# Working through a nanobody against a DUF4911 protein

The surface this nanobody covers is mostly helix: two helical stretches and a short loop of a bacterial DUF4911 domain-containing protein, where hydrophobic side chains lie beside charged ones. The structures and outcomes here are computed rather than measured, so read every effect on binding as a prediction.

Target: MIFKLIDDNKKVKMVKKYYKLKRKDISIIQFIIEGYEGMATVTTTDPRAAIIQVSIIPDFLSEIKNVINDLKNKYQMEEINYPEKQQQV

Starting nanobody: QVQLQESGGGLVQPGGSLRLSCAASGRSISNMVASWFRQAPGKEREFVAVARRGGGSTFYADSVQGRFTVSRDDAKNTVYLQMNSLKPEDTAVYYCAILEIRPGGRFNVYWGQGTQVTVSS

Numbering is sequential along each chain, with no antibody scheme. Every change is to the nanobody, and each candidate is built on and compared with the reference, the best design so far.

## Candidate 1: S57→R

S57, in CDR2, grazes target E37. Is S57→R tolerated without loss of affinity?

Result: Yes, predicted affinity is about the same. The arginine finds no stable partner, and the starting design remains the reference.

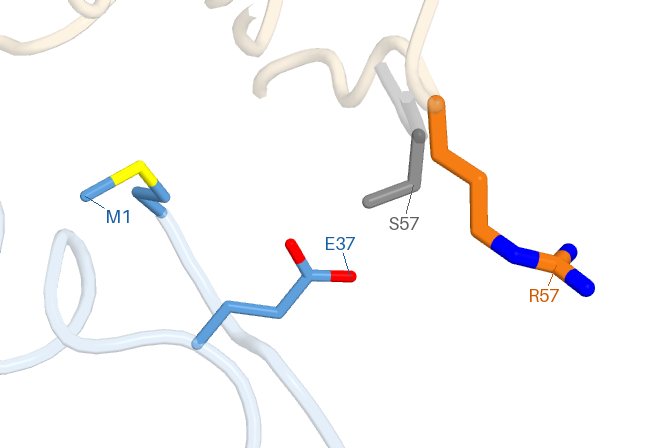
S57→R with target M1 and E37; close-ups show the old side chain in gray, the new in orange and target residues in blue. In every panel, a dashed line is a polar contact in that particular model; a bond that most other predictions lack is treated as absent in the text.

## Candidate 2: I101→L

I101, in CDR3, rests against target G35 and Y36. Would I101→L leave binding unaffected?

Result: Yes, essentially unaffected in the model. Leucine covers the same residues, probably because it is similarly sized and hydrophobic. The reference stays.

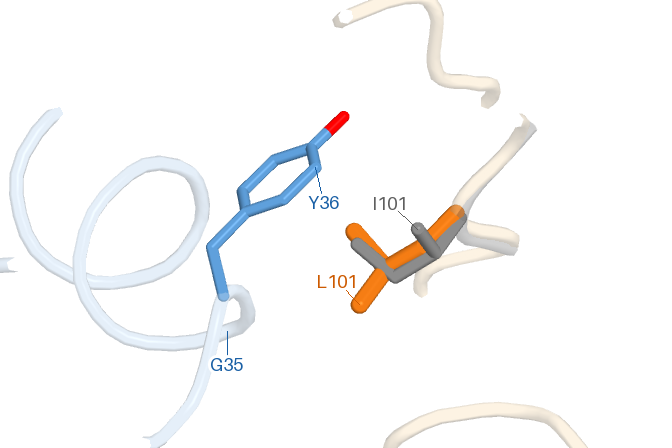
I101→L with target G35 and Y36.

## Candidate 3: V33→N

V33, in CDR1, leans on target F31. How does V33→N affect the favourability of binding?

Result: Computed favourability hardly moves, so the reference stays. Asparagine only skims target F31 and G35, suggesting that valine's contact is dispensable.

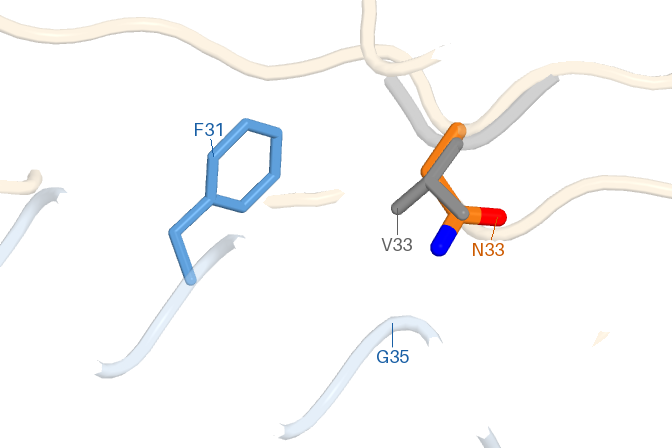
V33→N with target F31 and G35.

## Candidate 4: L99→Y

L99, in CDR3, sits against target F31 and I32. Does L99→Y tend to improve or spoil binding?

Result: It is predicted to spoil it badly, and is dropped. The nanobody can no longer be placed reliably. Tyrosine's ring and hydroxyl may not fit this hydrophobic spot.

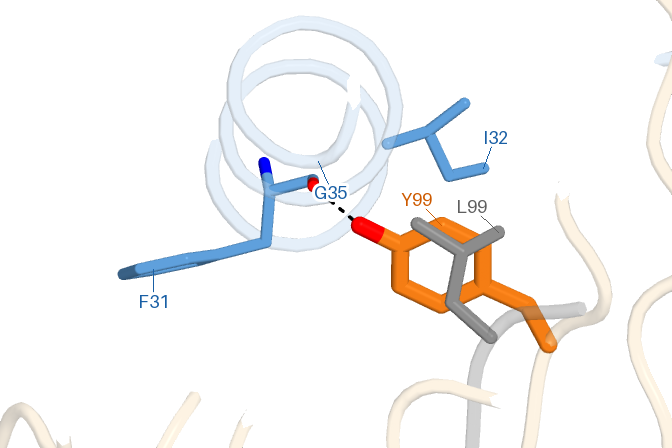
L99→Y with target F31, I32 and G35.

## Candidate 5: R102→Q

R102, in CDR3, brushes target Y36. Would R102→Q tighten or loosen the grip?

Result: Likely neither, by prediction. Glutamine makes the same faint contact, so the charge seems to matter little. The reference stays.

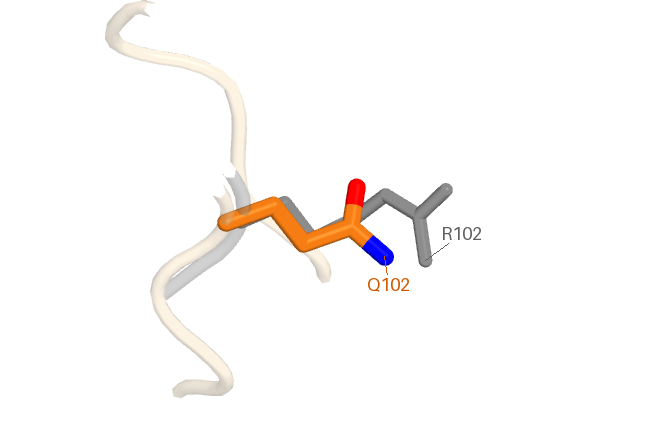
R102→Q, with no target residue near enough to draw.

## Candidate 6: F107→L

F107, in CDR3, nestles among target I32, V67, D70 and L71. Is F107→L tolerated?

Result: No, predicted affinity falls steeply, and the change is dropped. No dependable binding arrangement emerges. Leucine is hydrophobic too, but probably cannot fill the space as a broad, flat ring does.

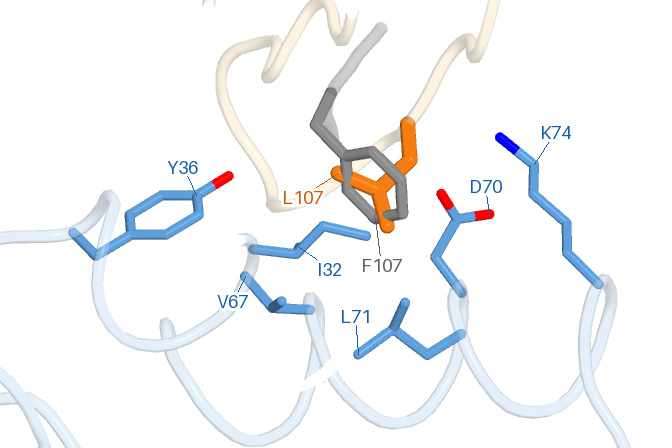
F107→L with target I32, V67, D70 and L71.

## Candidate 7: G105→P

G105, in CDR3, lightly touches target Y36, E63, N66 and V67. Is it true that G105→P would leave binding unaffected?

Result: No, modelled binding drops, and the reference stays. Proline presses against target E63 and N66, but nanobody V50 loses target F31. Proline's constrained backbone may shift how the nanobody sits.

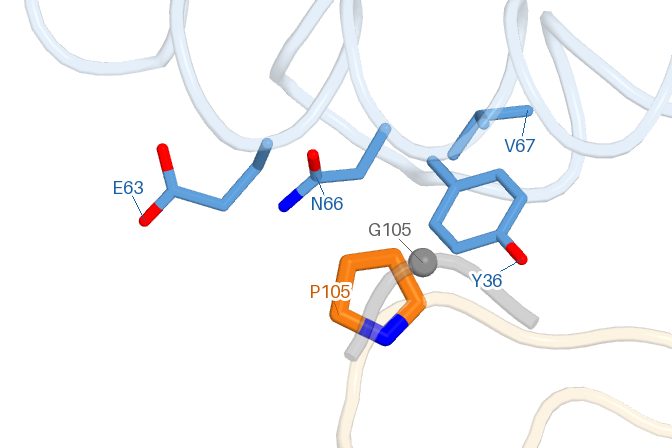
G105→P with target Y36, E63, N66 and V67.

## Candidate 8: V33→D

The reference still has V33 against target F31. How does the favourability of binding respond to V33→D?

Result: It goes up in the prediction, making this the new reference. Aspartate merely grazes target G35, so contacts don't explain the gain. Since similarly sized asparagine made no difference, the negative charge may matter.

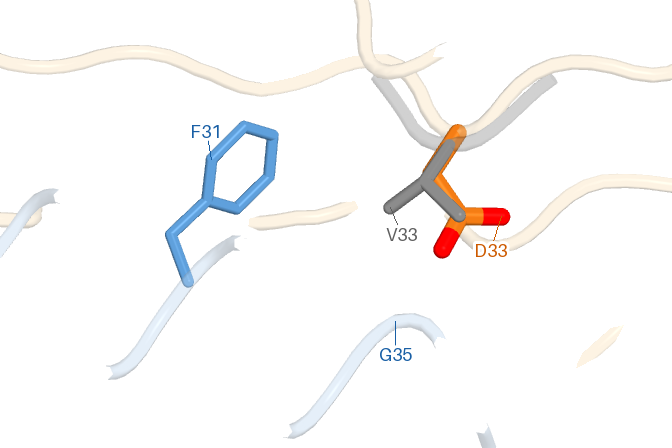
V33→D with target F31 and G35.

## Candidate 9: R52→H and F107→D

R52, in CDR2, hydrogen-bonds to the backbone of target E34. F107 contacts target I32, V67, D70, L71 and K74. Do R52→H and F107→D improve or spoil binding?

Result: They are expected to spoil it severely, and both are dropped. The modelled complex becomes unreliable. Histidine lacks arginine's reach, and aspartate brings charge to a largely hydrophobic patch; either could be responsible.

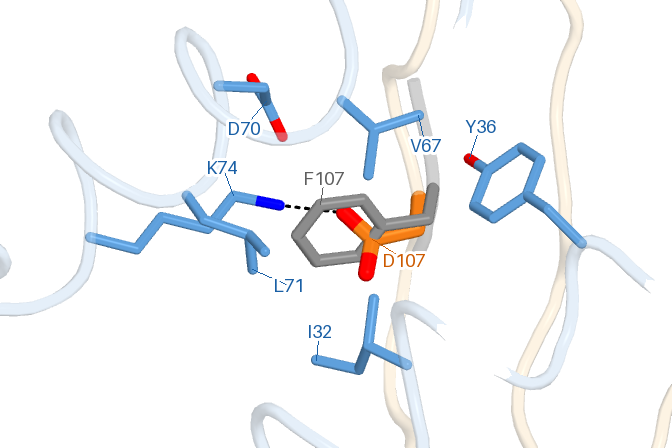
F107→D with target I32, V67, D70, L71 and K74.

## Candidate 10: A34→P and G105→H

A34, in CDR1, has no lasting target contact, while G105 skims target Y36, E63, N66, V67 and D70. Would A34→P with G105→H tighten or loosen the grip?

Result: Tighten it, the model says, and both join the reference. H105 forms a backbone hydrogen bond with target Y36, lies against N66, V67 and D70, and hydrogen-bonds to D70. Nanobody F47 gains target F31, while F107 loses V67.

Histidine's polar ring plausibly suits this partly acidic edge. P34 stays off the target but might stiffen CDR1, so neither change earns sole credit.

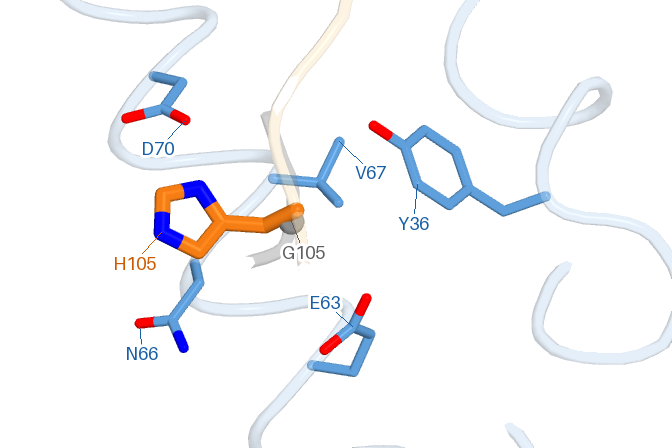
G105→H with target Y36, E63, N66, V67 and D70.

## Candidate 11: R52→L and F107→Y

R52 now holds both the backbone of target E34 and a salt bridge to E37. F107 contacts target I32, D70, L71 and K74. Are R52→L and F107→Y tolerated together?

Result: No, much predicted affinity is lost, and the reference stays. Leucine can make neither polar bond and only brushes target E37. Tyrosine keeps just I32 and L71, and nanobody H105 loses target D70. Both changes could contribute.

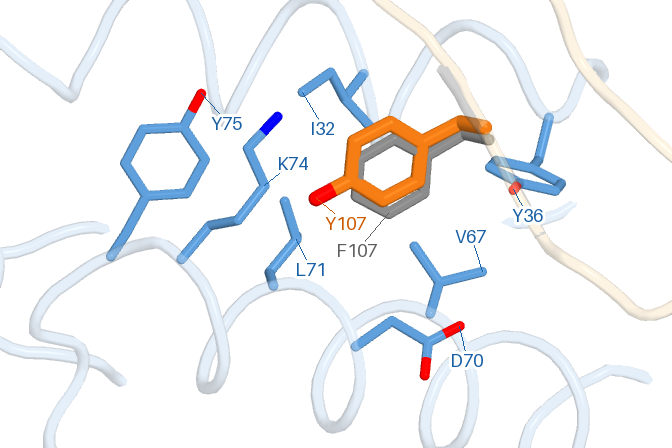
F107→Y with target I32, D70, L71 and K74.

## Candidate 12: D33→E and I101→K

D33 grazes target F31, and I101 covers target G35 and Y36. Would D33→E with I101→K leave binding unaffected?

Result: No, computed binding drops sharply, and neither is kept. E33 still only grazes target F31. K101 hydrogen-bonds to the backbone of target G35 and lies against Y36.

Nanobody R106 and F107 pick up target D70, and H105 gains E63 but loses its hydrogen bonds with Y36 and D70. Lysine may unsettle CDR3, though its effect isn't isolated.

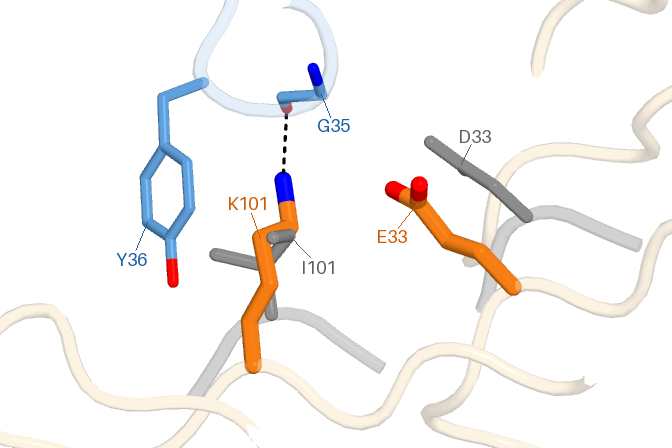
I101→K, made alongside D33→E, with target G35 and Y36.

## Candidate 13: S57→R

In the current reference, S57 has no stable target contact. How does S57→R affect the favourability of binding here?

Result: It is predicted to stay about level, so the reference stands. Arginine forms a salt bridge with target E37, while nanobody H105 stops pressing on target D70. The two effects may cancel.

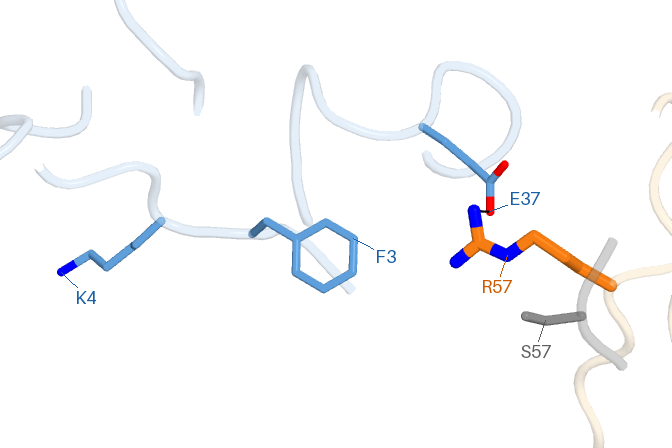
S57→R with target F3, K4 and E37.

## Candidate 14: F59→L and G104→W

F59, in CDR2, makes no consistent target contact, and G104, in CDR3, brushes target Y36 and E63. Do F59→L and G104→W improve or spoil binding?

Result: Neither, it seems from the prediction, and the reference stays. The new residues don't engage the target. Nanobody I101 loses target G35, and H105 loses V67 and its hydrogen bond to D70, apparently at little cost.

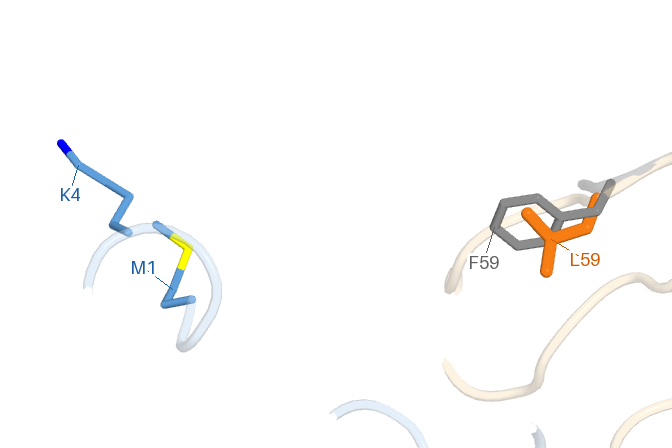
F59→L with target M1 and K4.

## Candidate 15: R106→S

R106, in CDR3, has a backbone hydrogen bond with target Y36. Would R106→S tighten or loosen the grip?

Result: Probably neither, as modelled, so the reference stays. Serine only skims target Y36 and D70, and nanobody H105 no longer presses on D70. The long side chain seems optional.

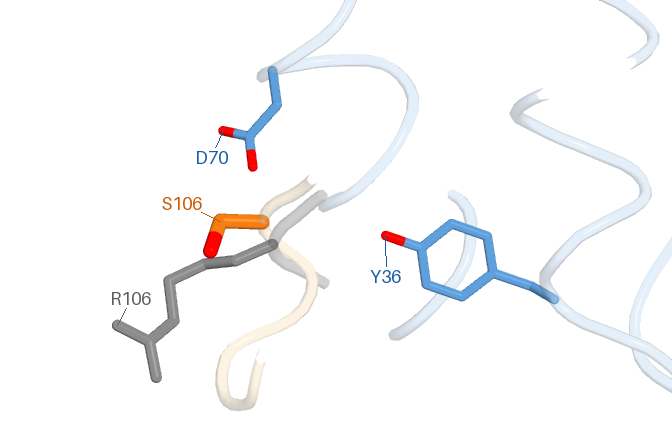
R106→S with target Y36 and D70.

## Candidate 16: D33→N and H105→G

D33 lightly touches target F31. H105 hydrogen-bonds with target Y36 and D70 and rests on N66 and V67. Are D33→N and H105→G tolerated?

Result: No, predicted affinity declines, and the reference stays. N33 skims target F31 and G35, and G105 makes just a backbone hydrogen bond with target V67. Nanobody S57 gains a hydrogen bond to target E37, while V109 loses I28.

P34 is still present, so the loss suggests that the aspartate, the histidine or both contribute.

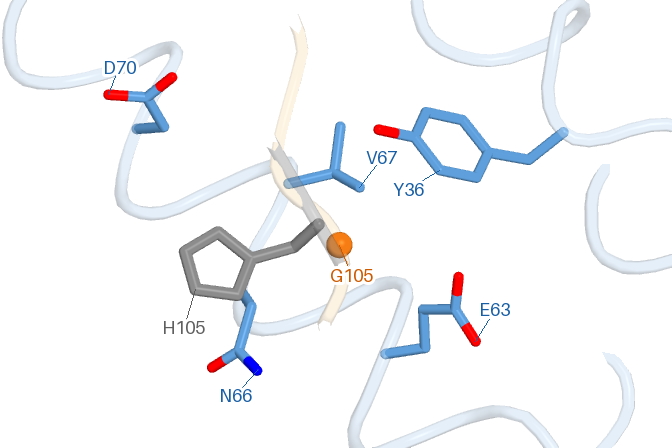
H105→G with target Y36, N66, V67 and D70.

## Candidate 17: I101→L and F107→Y

I101 lies on target G35 and Y36, and F107 on target I32, D70, L71 and K74. Would I101→L with F107→Y leave binding unaffected?

Result: No, binding is expected to weaken, and neither is kept. L101 retains only target Y36, and Y107 loses D70. Nanobody H105 shifts from target V67 and D70 to E63.

I101→L was harmless in the starting design, so suspicion falls on tyrosine's added hydroxyl, though it is never tested alone.

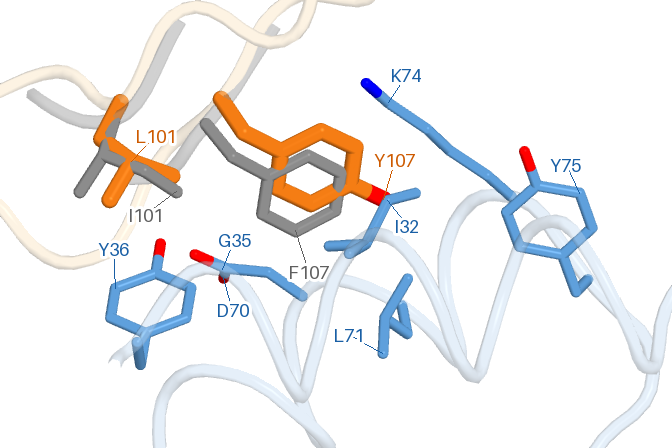
F107→Y and I101→L with target I32, G35, Y36, D70, L71 and K74.

## Candidate 18: S57→R and N108→T

Neither S57 nor CDR3's N108 holds a steady target contact. How do S57→R and N108→T affect the favourability of binding?

Result: Computed favourability rises, and both enter the reference. R57 forms a salt bridge with target E37, T108 stays off the target, and nanobody H105 trades target V67 and D70 for E63.

S57→R alone made the same bridge without a gain, which points to threonine or the combination. The contacts don't show why.

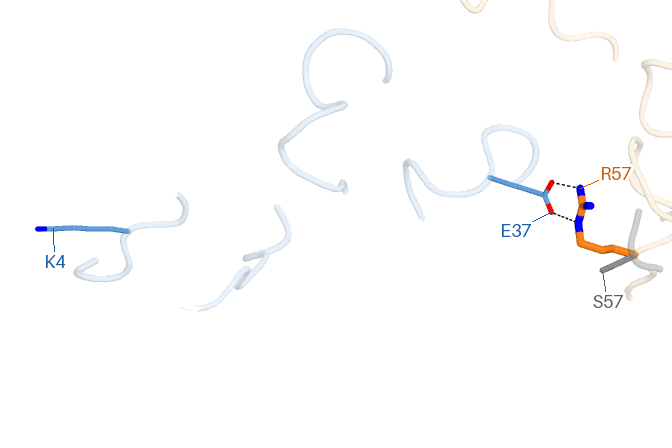
S57→R with target K4 and E37.

## Candidate 19: F59→L and I101→D

F59 now brushes target E37, and I101 still covers target G35 and Y36. Do F59→L and I101→D improve or spoil binding?

Result: They are predicted to spoil it heavily, and both are dropped. L59 loses contact, and D101 hydrogen-bonds to target Y36. Nanobody E44 gains target R23, and R106 gains Y36 and D70, but R52 loses the E34 backbone and H105 loses E63 and its hydrogen bond with Y36.

F59→L was tolerated in an earlier pair, so replacing a hydrophobic contact with charge at 101 is the likelier cause.

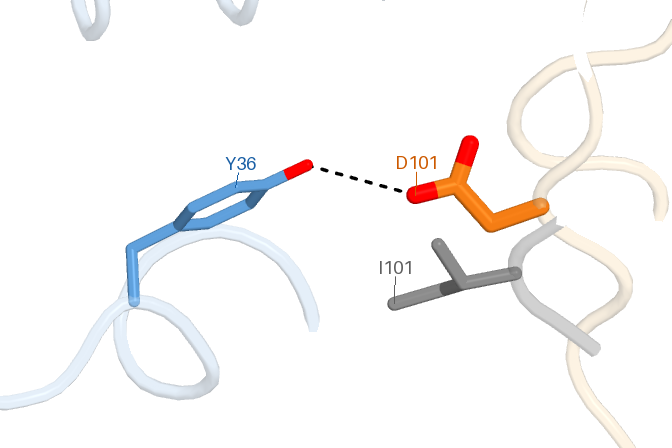
I101→D with target Y36, the old nanobody laid onto the new pose.

## The final design

Candidate 18 is the best overall, carrying V33→D, A34→P, S57→R, G105→H and N108→T. It is predicted to bind far better than the start, and its interface is modelled with confidence.

Final nanobody: QVQLQESGGGLVQPGGSLRLSCAASGRSISNMDPSWFRQAPGKEREFVAVARRGGGRTFYADSVQGRFTVSRDDAKNTVYLQMNSLKPEDTAVYYCAILEIRPGHRFTVYWGQGTQVTVSS

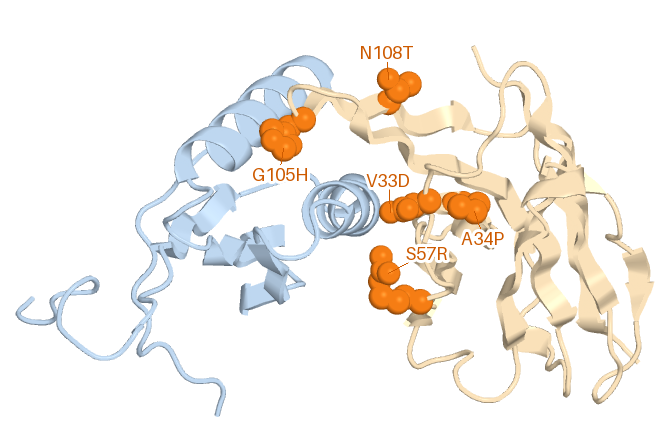
The final complex, with the target pale blue, the nanobody pale orange and side chains that differ from the start as orange spheres.

## What this target wants

The predictions favor a hydrophobic centre. Target I28, F31 and I32 are covered by nanobody framework residues F37, F47 and W111, together with S35, V50, L99 and V109. Leucine at 99 does far better than tyrosine. Position 107, against target I32, V67, D70, L71 and K74, favors phenylalanine: leucine there is very costly, and every pair containing tyrosine or aspartate falls behind.

Along the target's loop, the models favor isoleucine or leucine at nanobody 101, against target G35 and Y36, and arginine at 52, reaching target E34 and E37. Charge at 101 and substitutes at 52 look best avoided, though these were only tried in pairs.

At the edges, the predictions favor aspartate at nanobody 33, histidine at 105 together with P34, and R57 together with T108. They disfavor proline at 105, while 102 and 106 tolerate smaller polar residues. A new hydrogen bond or salt bridge does not by itself ensure better predicted binding.